The target was the Plasminogen-binding protein PgbA N-terminal domain-containing protein from Arcobacteraceae.

Target sequence: MSINNFLKKSFIFAFLIISFQNLFANEFEEKSTTLKDIFNKKSSTIAIGNLKLGQTGVVIHKYSDDLQIIVSNAKVVISDENFSVIEFFEFNDLKQDAVATTKKEPQVGDEFILNFMYKNSLLIAPNFESFNQITKDFSNNRFIHPDIFAAKLKYENSLYPTKKEIQDFAIEQNLGTIFFLVENSLYIVDSKTFSILRKINFETNKDLEKKLPFFTRVEDIRESLINFNISNWFKEKESYDSHYKKILGL

Starting minibinder sequence: MSKDEAKSMVLRALFYLLDDRPDLSDEERKKKFEEFLDKNLPGDEEAKKYYRKVFKLFEEYFKSK

Folding the sequences together gives this model.
């Protein structure tokens, strides 16, 4: 076998890897557009097609270059190759209710930022090896330190986090996406609609332990909860994969 | 009429027929939409074909709600 054939194979392999990474990066970049029409105060159209149902963004009203507010969330409910329909829903920031007496509704011409905060993510993974590999593969994402969510679960005495607990945490921390490694698949989920945006094959080492409720860097939450109340030992009825399959509706 | 103006008009008709008129039967909606296309896009068979596809997308969405 000649050195030229080896170099050609290496170049083709490197090109395929780069193309794969570019596809993911481009798909979930924040994109700005404008609202084209408003229907019954509850939906609008945007000139972006080929979107996933349940993909989300925020509607922004600009009073000036220096003054703008988020007036709504919106989710994709219809997507054609040329346009999409978005449905408005409340921007849930009840902790920031300084202007509760005046509410701005979406208007034609308001900015819509698709994929808002999608680069800020929660990663639920069963062990250090898979967690570390995913954060390397998605180096453009900022993954919140897993122990922050774990501390909330310890406070709530929750060994098996519910969909609501996961979703509420992600929204509270301004995380646009949640990554779940379940069996041999990585699921990327919109935090507000809980819609699966992407499923990626991900080979795992079956010999590695799968930690409950998930991998943390410092404190083992399962051990902490059992030490606090031995009844938590008797609550263990589900595997890591079984639990998160239920959460994703698999 | 521009292509953007035509698209906006058709989408408004779809929202009217499928969201504002739950009283209509599926056959009545389809008939009214075809009449709308024939009146507002006369002779543009390519555009009509496209908007019939869009009608089906809207039908599926509003029936799933």

All structures and binding effects described here were computed, and none was measured.

## Variant 1: K7L+S8D+D19S

On the binder's first helix, Lys7 grazed target Phe83, Ser8 hydrogen-bonded to target Asp37, and Asp19 hydrogen-bonded to target Asn40 while forming a salt bridge with target Lys42. The predicted effect of swapping all three was strongly positive, and this variant became the running best.

Leu7 packed against target Phe83, Asp8 formed a salt bridge with target Lys36, and Ser19 kept the bond to target Asn40. Elsewhere, binder Arg12 paired with target Asp37, binder Phe15 reached target Val85, and binder Lys65 was no longer near the like charge of target Lys42. Better hydrophobic packing and charge pairing probably helped, though the gain belonged to the swaps as a group.

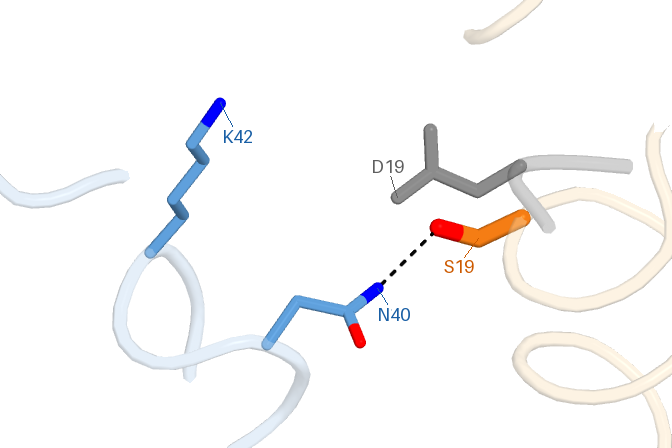
D19S beside target Asn40 and Lys42, with the old side chain gray, the new one orange and target residues blue. Dashes in these pictures mark polar contacts in a single prediction; the text follows the consensus of the predictions, so the two can differ.

## Variant 2: S19D

Binder Ser19, hydrogen-bonded to target Asn40, was changed back to aspartate. The variant underperformed the running best in silico by a wide margin. Asp19 bonded to the same asparagine, so the contacts did not explain why it was so costly in this background.

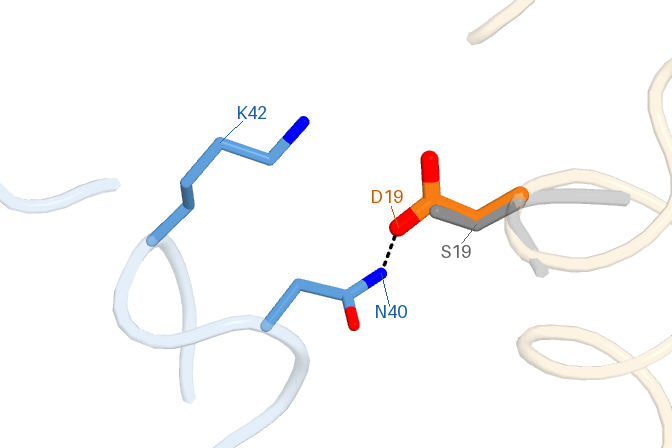
S19D with target Asn40 and Lys42.

## Variant 3: L57P

Proline replaced Leu57, which lay against target Ile78 and Asp80 from the binder's third helix. The predicted effect was strongly negative, and the binder could not be placed reliably on the target. Proline lacks the backbone amide hydrogen that a helix uses, so it probably distorted the helix as well as removing leucine's packing.

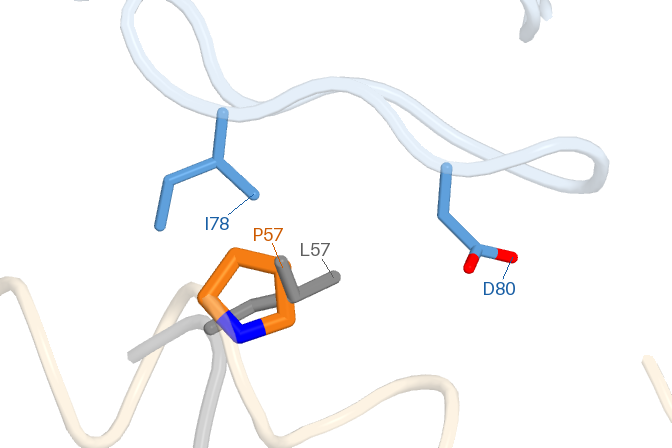
L57P laid onto the earlier design's pose, near target Ile78 and Asp80.

## Variant 4: D8S+F58Y+K65R

Binder Asp8 and Lys65 had formed salt bridges with target Lys36 and Glu87, respectively, while binder Phe58 nestled among target Ile78, Phe83 and Val85. With all three swapped, the design fell far below the running best in silico.

No dependable model of the complex emerged. Tyrosine's hydroxyl may have been hard to bury in a hydrophobic patch, but its effect was not separated from those of the other swaps.

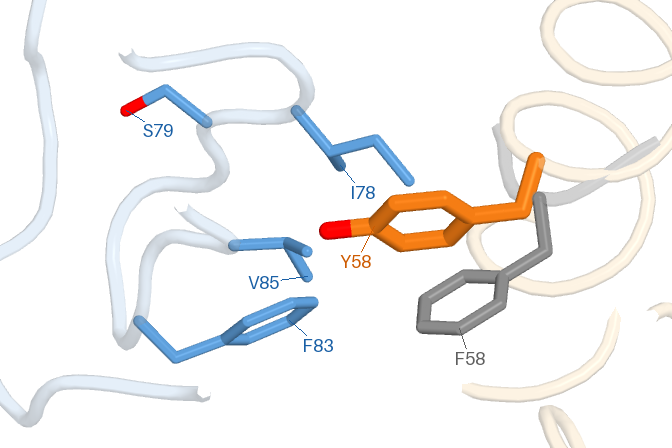
F58Y superimposed on the earlier design's pose, with target Ile78, Ser79, Phe83 and Val85.

## Variant 5: D20S+L57F+F58V+Y61M

These swaps replaced binder Asp20, hydrogen-bonded to target Asn40, and binder Leu57, Phe58 and Tyr61, which all touched target Ile78. Tyr61 also met target Val77 and hydrogen-bonded to target Glu87. The predicted effect was large and negative.

The binding arrangement became uncertain. Reshaping three side chains around one isoleucine plausibly spoiled their fit, even though all three replacements were hydrophobic.

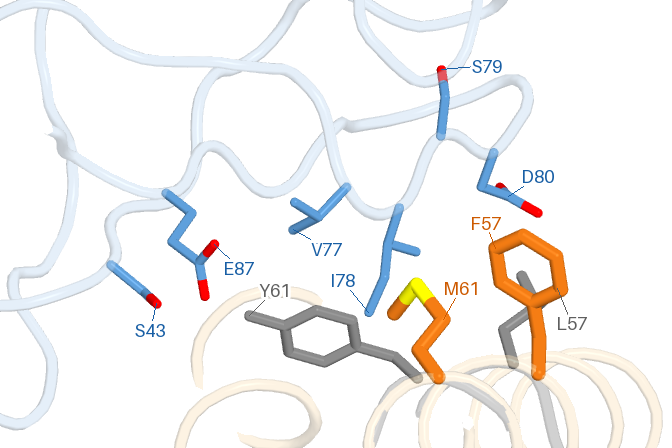
Y61M and L57F laid onto the earlier design's pose, with target residues including Val77, Ile78, Asp80 and Glu87.

## Variant 6: D8S+D20E+K53R

In the running best, Asp8 paired with target Lys36, Asp20 bonded to target Asn40, and Lys53 only brushed target Asp80. The predicted effect of the three swaps was roughly neutral, and they were not kept.

Ser8 hydrogen-bonded to target Asp37, while Glu20 and Arg53 found no lasting partner. Either the lost polar contacts were worth little, or the serine's bond offset them.

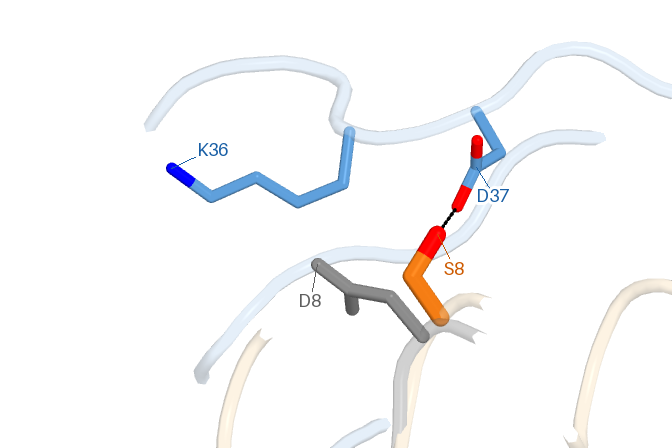
D8S with target Lys36 and Asp37.

## Variant 7: L7G

Binder Leu7, which rested on target Phe83, was reduced to glycine. This variant underperformed badly in silico and gave no trustworthy pose. Glycine has no side chain to cover an aromatic ring and also tends to loosen helices, and either property could have accounted for the loss.

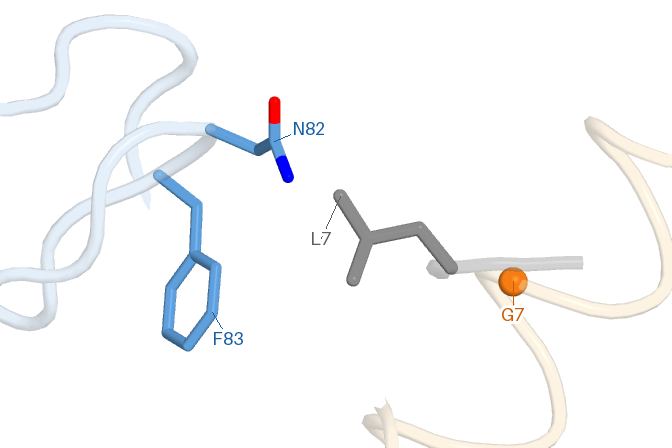
L7G overlaid on the earlier design's pose, beside target Asn82 and Phe83.

## Variant 8: D8S+R12K+S19D+D20E

All four swaps fell on the binder's first helix. Asp8 had paired with target Lys36, and Ser19 and Asp20 had bonded to target Asn40. Arg12 had lain against target Asp37 and Phe39, forming a salt bridge with the aspartate. The predicted effect was negative.

Lys12 still touched target Phe39 but lost the salt bridge. Ser8 bonded to target Asp37 and Asp19 to target Asn40, which Glu20 scarcely reached. Lysine may have been a poor substitute for arginine's broad charged group, although S19D had already been costly alone in this background.

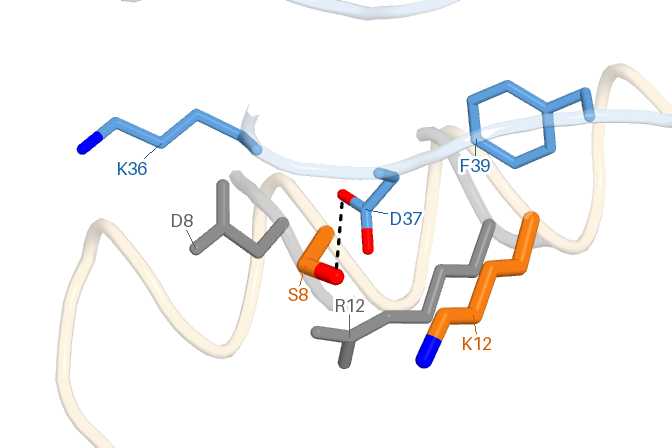
R12K and D8S with target Lys36, Asp37 and Phe39.

## Variant 9: L7F+R12F+Y61W+K65Y

Large aromatics replaced four binder residues: Leu7 on target Phe83, Arg12 on target Asp37 and Phe39, Tyr61 on target Val77, Ile78 and Glu87, and Lys65 beside that same glutamate. In silico, the result underperformed the running best severely.

The modelled complex was too uncertain to assign contacts. Two salt bridges were no longer possible, and the added bulk may have crowded the interface.

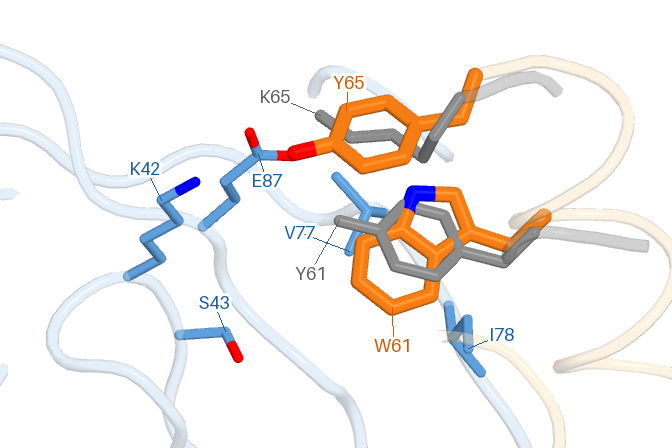
Y61W and K65Y with target Lys42, Ser43, Val77, Ile78 and Glu87.

## Variant 10: Y61M

Binder Tyr61 packed against target Val77 and Ile78 and hydrogen-bonded to target Glu87. Swapping it alone for methionine had a strongly negative predicted effect, leaving no reliable pose. A flexible hydrophobic chain apparently could not replace the combination of a flat ring and a hydroxyl. This swap might also have sufficed to cause the loss in variant 5.

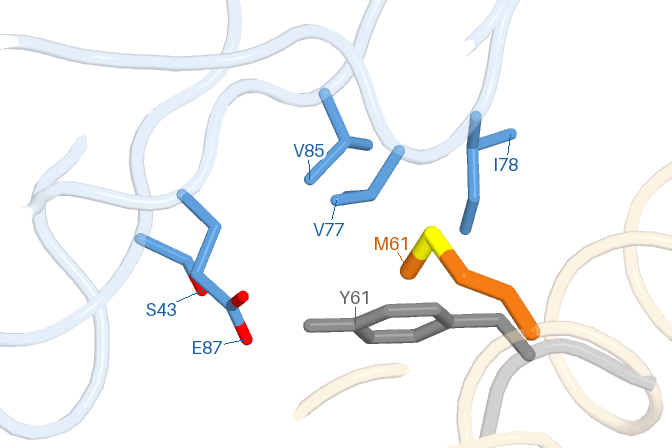
Y61M laid onto the earlier design's pose, with target residues including Val77, Ile78 and Glu87.

## Variant 11: K65R

The binder's terminal Lys65, salt-bridged to target Glu87, became arginine. The variant performed about as well as the running best in silico and was not adopted.

Arg65 lost the bridge and sat near the positive charge of target Lys42, suggesting that this terminal ion pair mattered little. Since D8S had also been tolerated within variant 6, F58Y became the likeliest cause of the loss in variant 4.

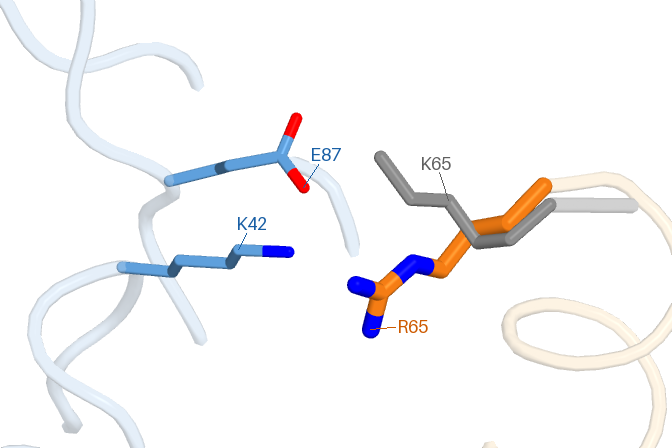
K65R with target Lys42 and Glu87.

## Variant 12: F15Y+V54F+L57S

Binder Phe15 had touched target Phe39 and Val85, binder Val54 had met target Phe83, and binder Leu57 had covered target Ile78 and Asp80. Together, the swaps had a sharply negative predicted effect.

The binder's placement could not be trusted. A buried hydroxyl at position 15, crowding at 54 and lost hydrophobic surface at 57 were all possible causes.

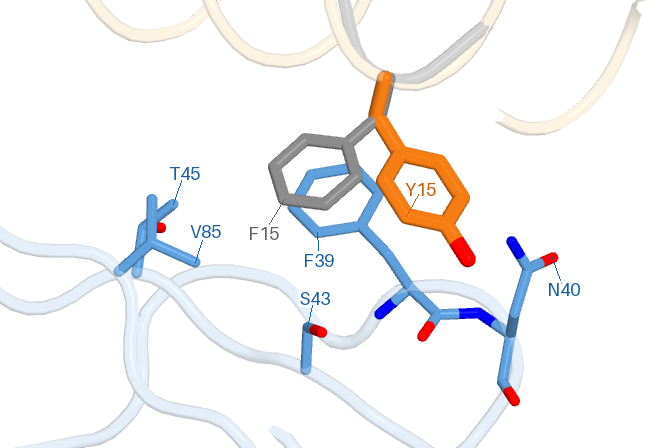
F15Y superimposed on the earlier design's pose, with target residues including Phe39, Ser43 and Val85.

## Variant 13: L41F

Phenylalanine replaced Leu41, a binder loop residue with no persistent target contact. The variant outperformed the running best in silico and took its place.

Phe41 made no lasting contact with the target either, so the interface offered no direct explanation. The larger ring may have improved packing within the binder.

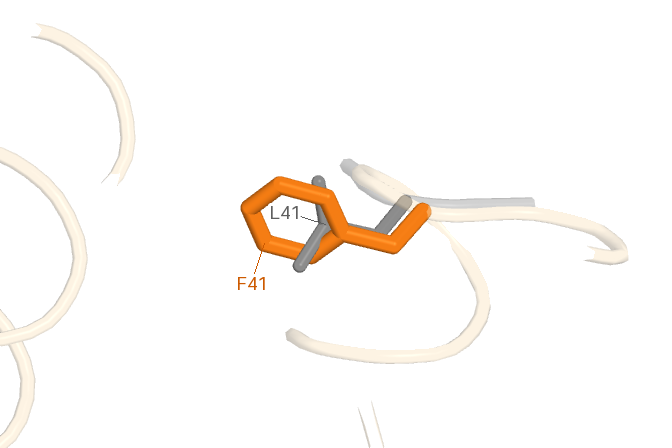
L41F, with no target residue close enough to be drawn.

## Variant 14: L18F+S19D+K53R+E59Q

In the new running best, Ser19 bonded to target Asn40 and Lys53 formed a salt bridge with target Asp80, while Leu18 and Glu59 had no regular partner on the target. The predicted effect was positive, and all four swaps were carried forward.

Asp19 kept the bond to target Asn40, Arg53 merely grazed target Glu81, and neither Phe18 nor Gln59 engaged the target steadily. Binder Phe15 gained contact with target Ser43, perhaps through a small shift in helix packing. No single swap could be credited. Given variant 2, the other changes presumably either outweighed the cost of Asp19 or removed it.

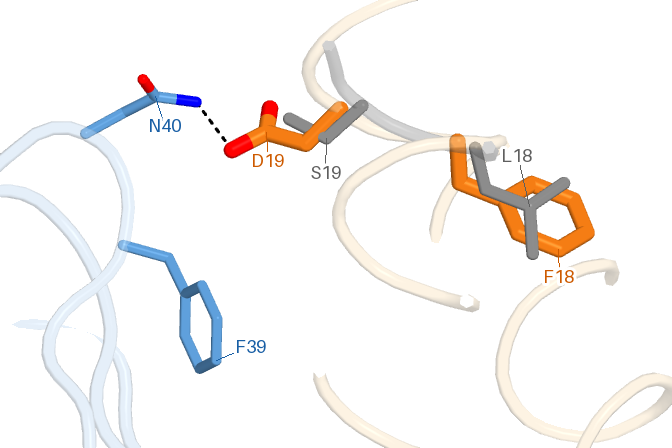
S19D and L18F with target Phe39 and Asn40.

## Variant 15: L7R+Y50W+L57V+K65R

Binder Tyr50 had lain against target Asp80 and hydrogen-bonded to both it and target Asn82. Among the other binder residues swapped, Leu7 had touched target Phe83, Leu57 target Ile78 and Asp80, and Lys65 target Glu87. The variant underperformed greatly in silico.

Trp50 lost both hydrogen bonds and leaned on target Glu81, while Val57 retained only target Ile78. Arg7 still met target Phe83 and bonded to the backbone of target Asn82, and Arg65 approached the like charge of target Lys42. Binder Arg53 gained a salt bridge to target Asp80, but binder Asp8 and Phe58 parted from target Lys36 and Phe83, respectively. The new polar contacts apparently could not repay these scattered losses.

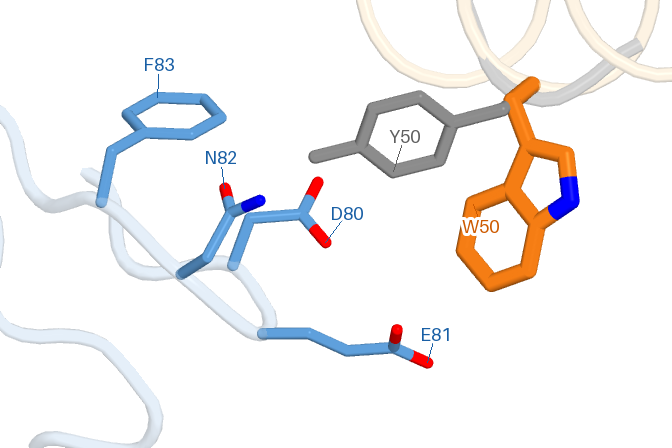
Y50W with target Asp80, Glu81, Asn82 and Phe83.

## Variant 16: D8N+D19E+P22K

Binder Asp8 had paired with target Lys36 and binder Asp19 with target Asn40, while Pro22, in a binder loop, had no stable target contact. Swapping them produced a negative predicted effect.

Asn8 lost the salt bridge and only skimmed target Asp37, and Lys22 found no steady partner. Glu19 bonded to and packed against target Asn40, whereas binder Asp20 lost its bond there. The longer glutamate may have displaced its neighbour, compounding the loss of a polar contact at position 8.

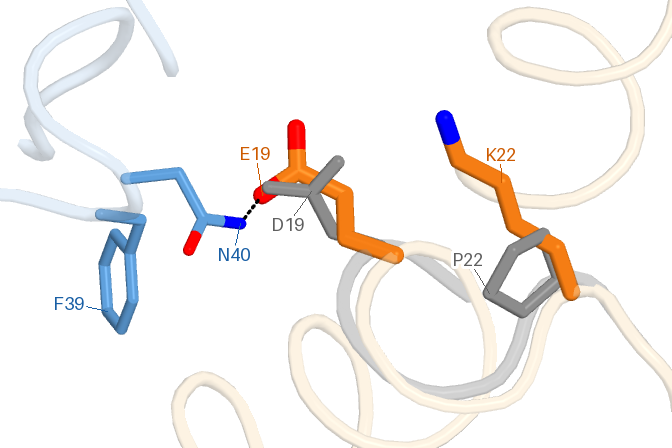
D19E and P22K with target Phe39 and Asn40.

## Variant 17: F15V

Binder Phe15, which spanned target Phe39, Ser43 and Val85, was shortened to valine. The variant underperformed the running best in silico by a large margin.

Val15 touched target Asp37 and Phe39, and the surrounding contacts rearranged. Binder Leu7 reached target Asn82, and binder Asp19 met target Phe39 and the backbone of target Asn40. However, binder Asp8 lost its salt bridge, and binder Arg12 stopped packing against target Asp37 and Phe39. Valine was probably too small to fill the ring's place, causing the helix to sit differently.

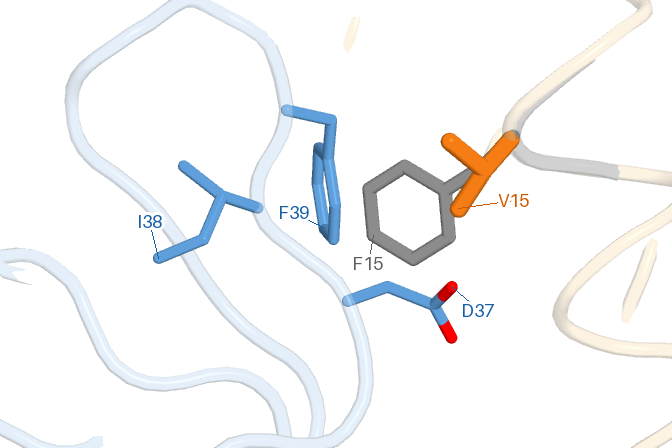
F15V with the old binder laid onto the new pose, beside target Asp37, Ile38 and Phe39.

## The final design and what the predictions favored

Variant 14 was the overall best and far outperformed the start in silico. It carried K7L+S8D+L18F+L41F+K53R+E59Q, with position 19 back at its original aspartate.

Final sequence: MSKDEALDMVLRALFYLFDDRPDLSDEERKKKFEEFLDKNFPGDEEAKKYYRRVFKLFQEYFKSK

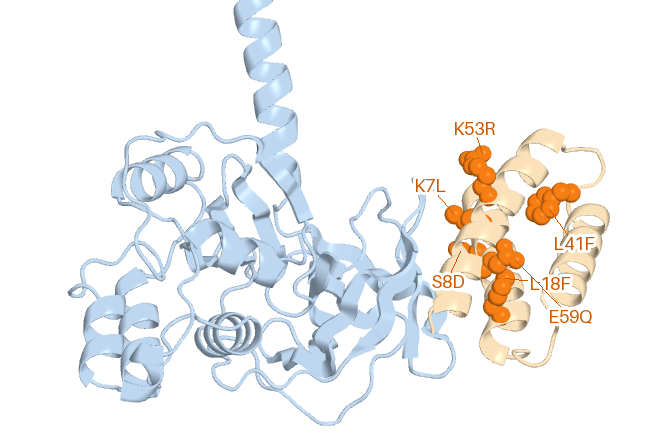
The whole final complex, with the target pale blue, the binder pale orange and side chains that differ from the start as orange spheres.

The predictions favored a closely fitted hydrophobic face built from the binder's first and third helices. Binder Leu7, Leu11, Val54 and Phe58 surrounded target Phe83, while binder Leu57, Phe58 and Tyr61 covered target Ile78. Single swaps gave the clearest support for a hydrophobic side chain at binder position 7, a large ring at 15, a helix-compatible residue such as leucine at 57, and a tyrosine at 61 that could also bond to target Glu87.

Around this core, the favored design paired its Asp8 with target Lys36, its Arg12 with target Asp37, its Asp19 and Asp20 with target Asn40, and its Tyr50 with target Asp80 and Asn82. Short polar side chains suited binder positions 8 and 19, though the choice at 19 needed testing in each background. Positions 53 and 65 seemed to accept lysine or arginine, and Phe41 showed that a residue outside the interface could improve predicted binding.

The predictions disfavored putting glycine or proline at helical contact sites and shrinking the aromatic anchors. Less certainly, because those swaps came in groups, they also disfavored adding hydroxyls or extra bulk to the hydrophobic face.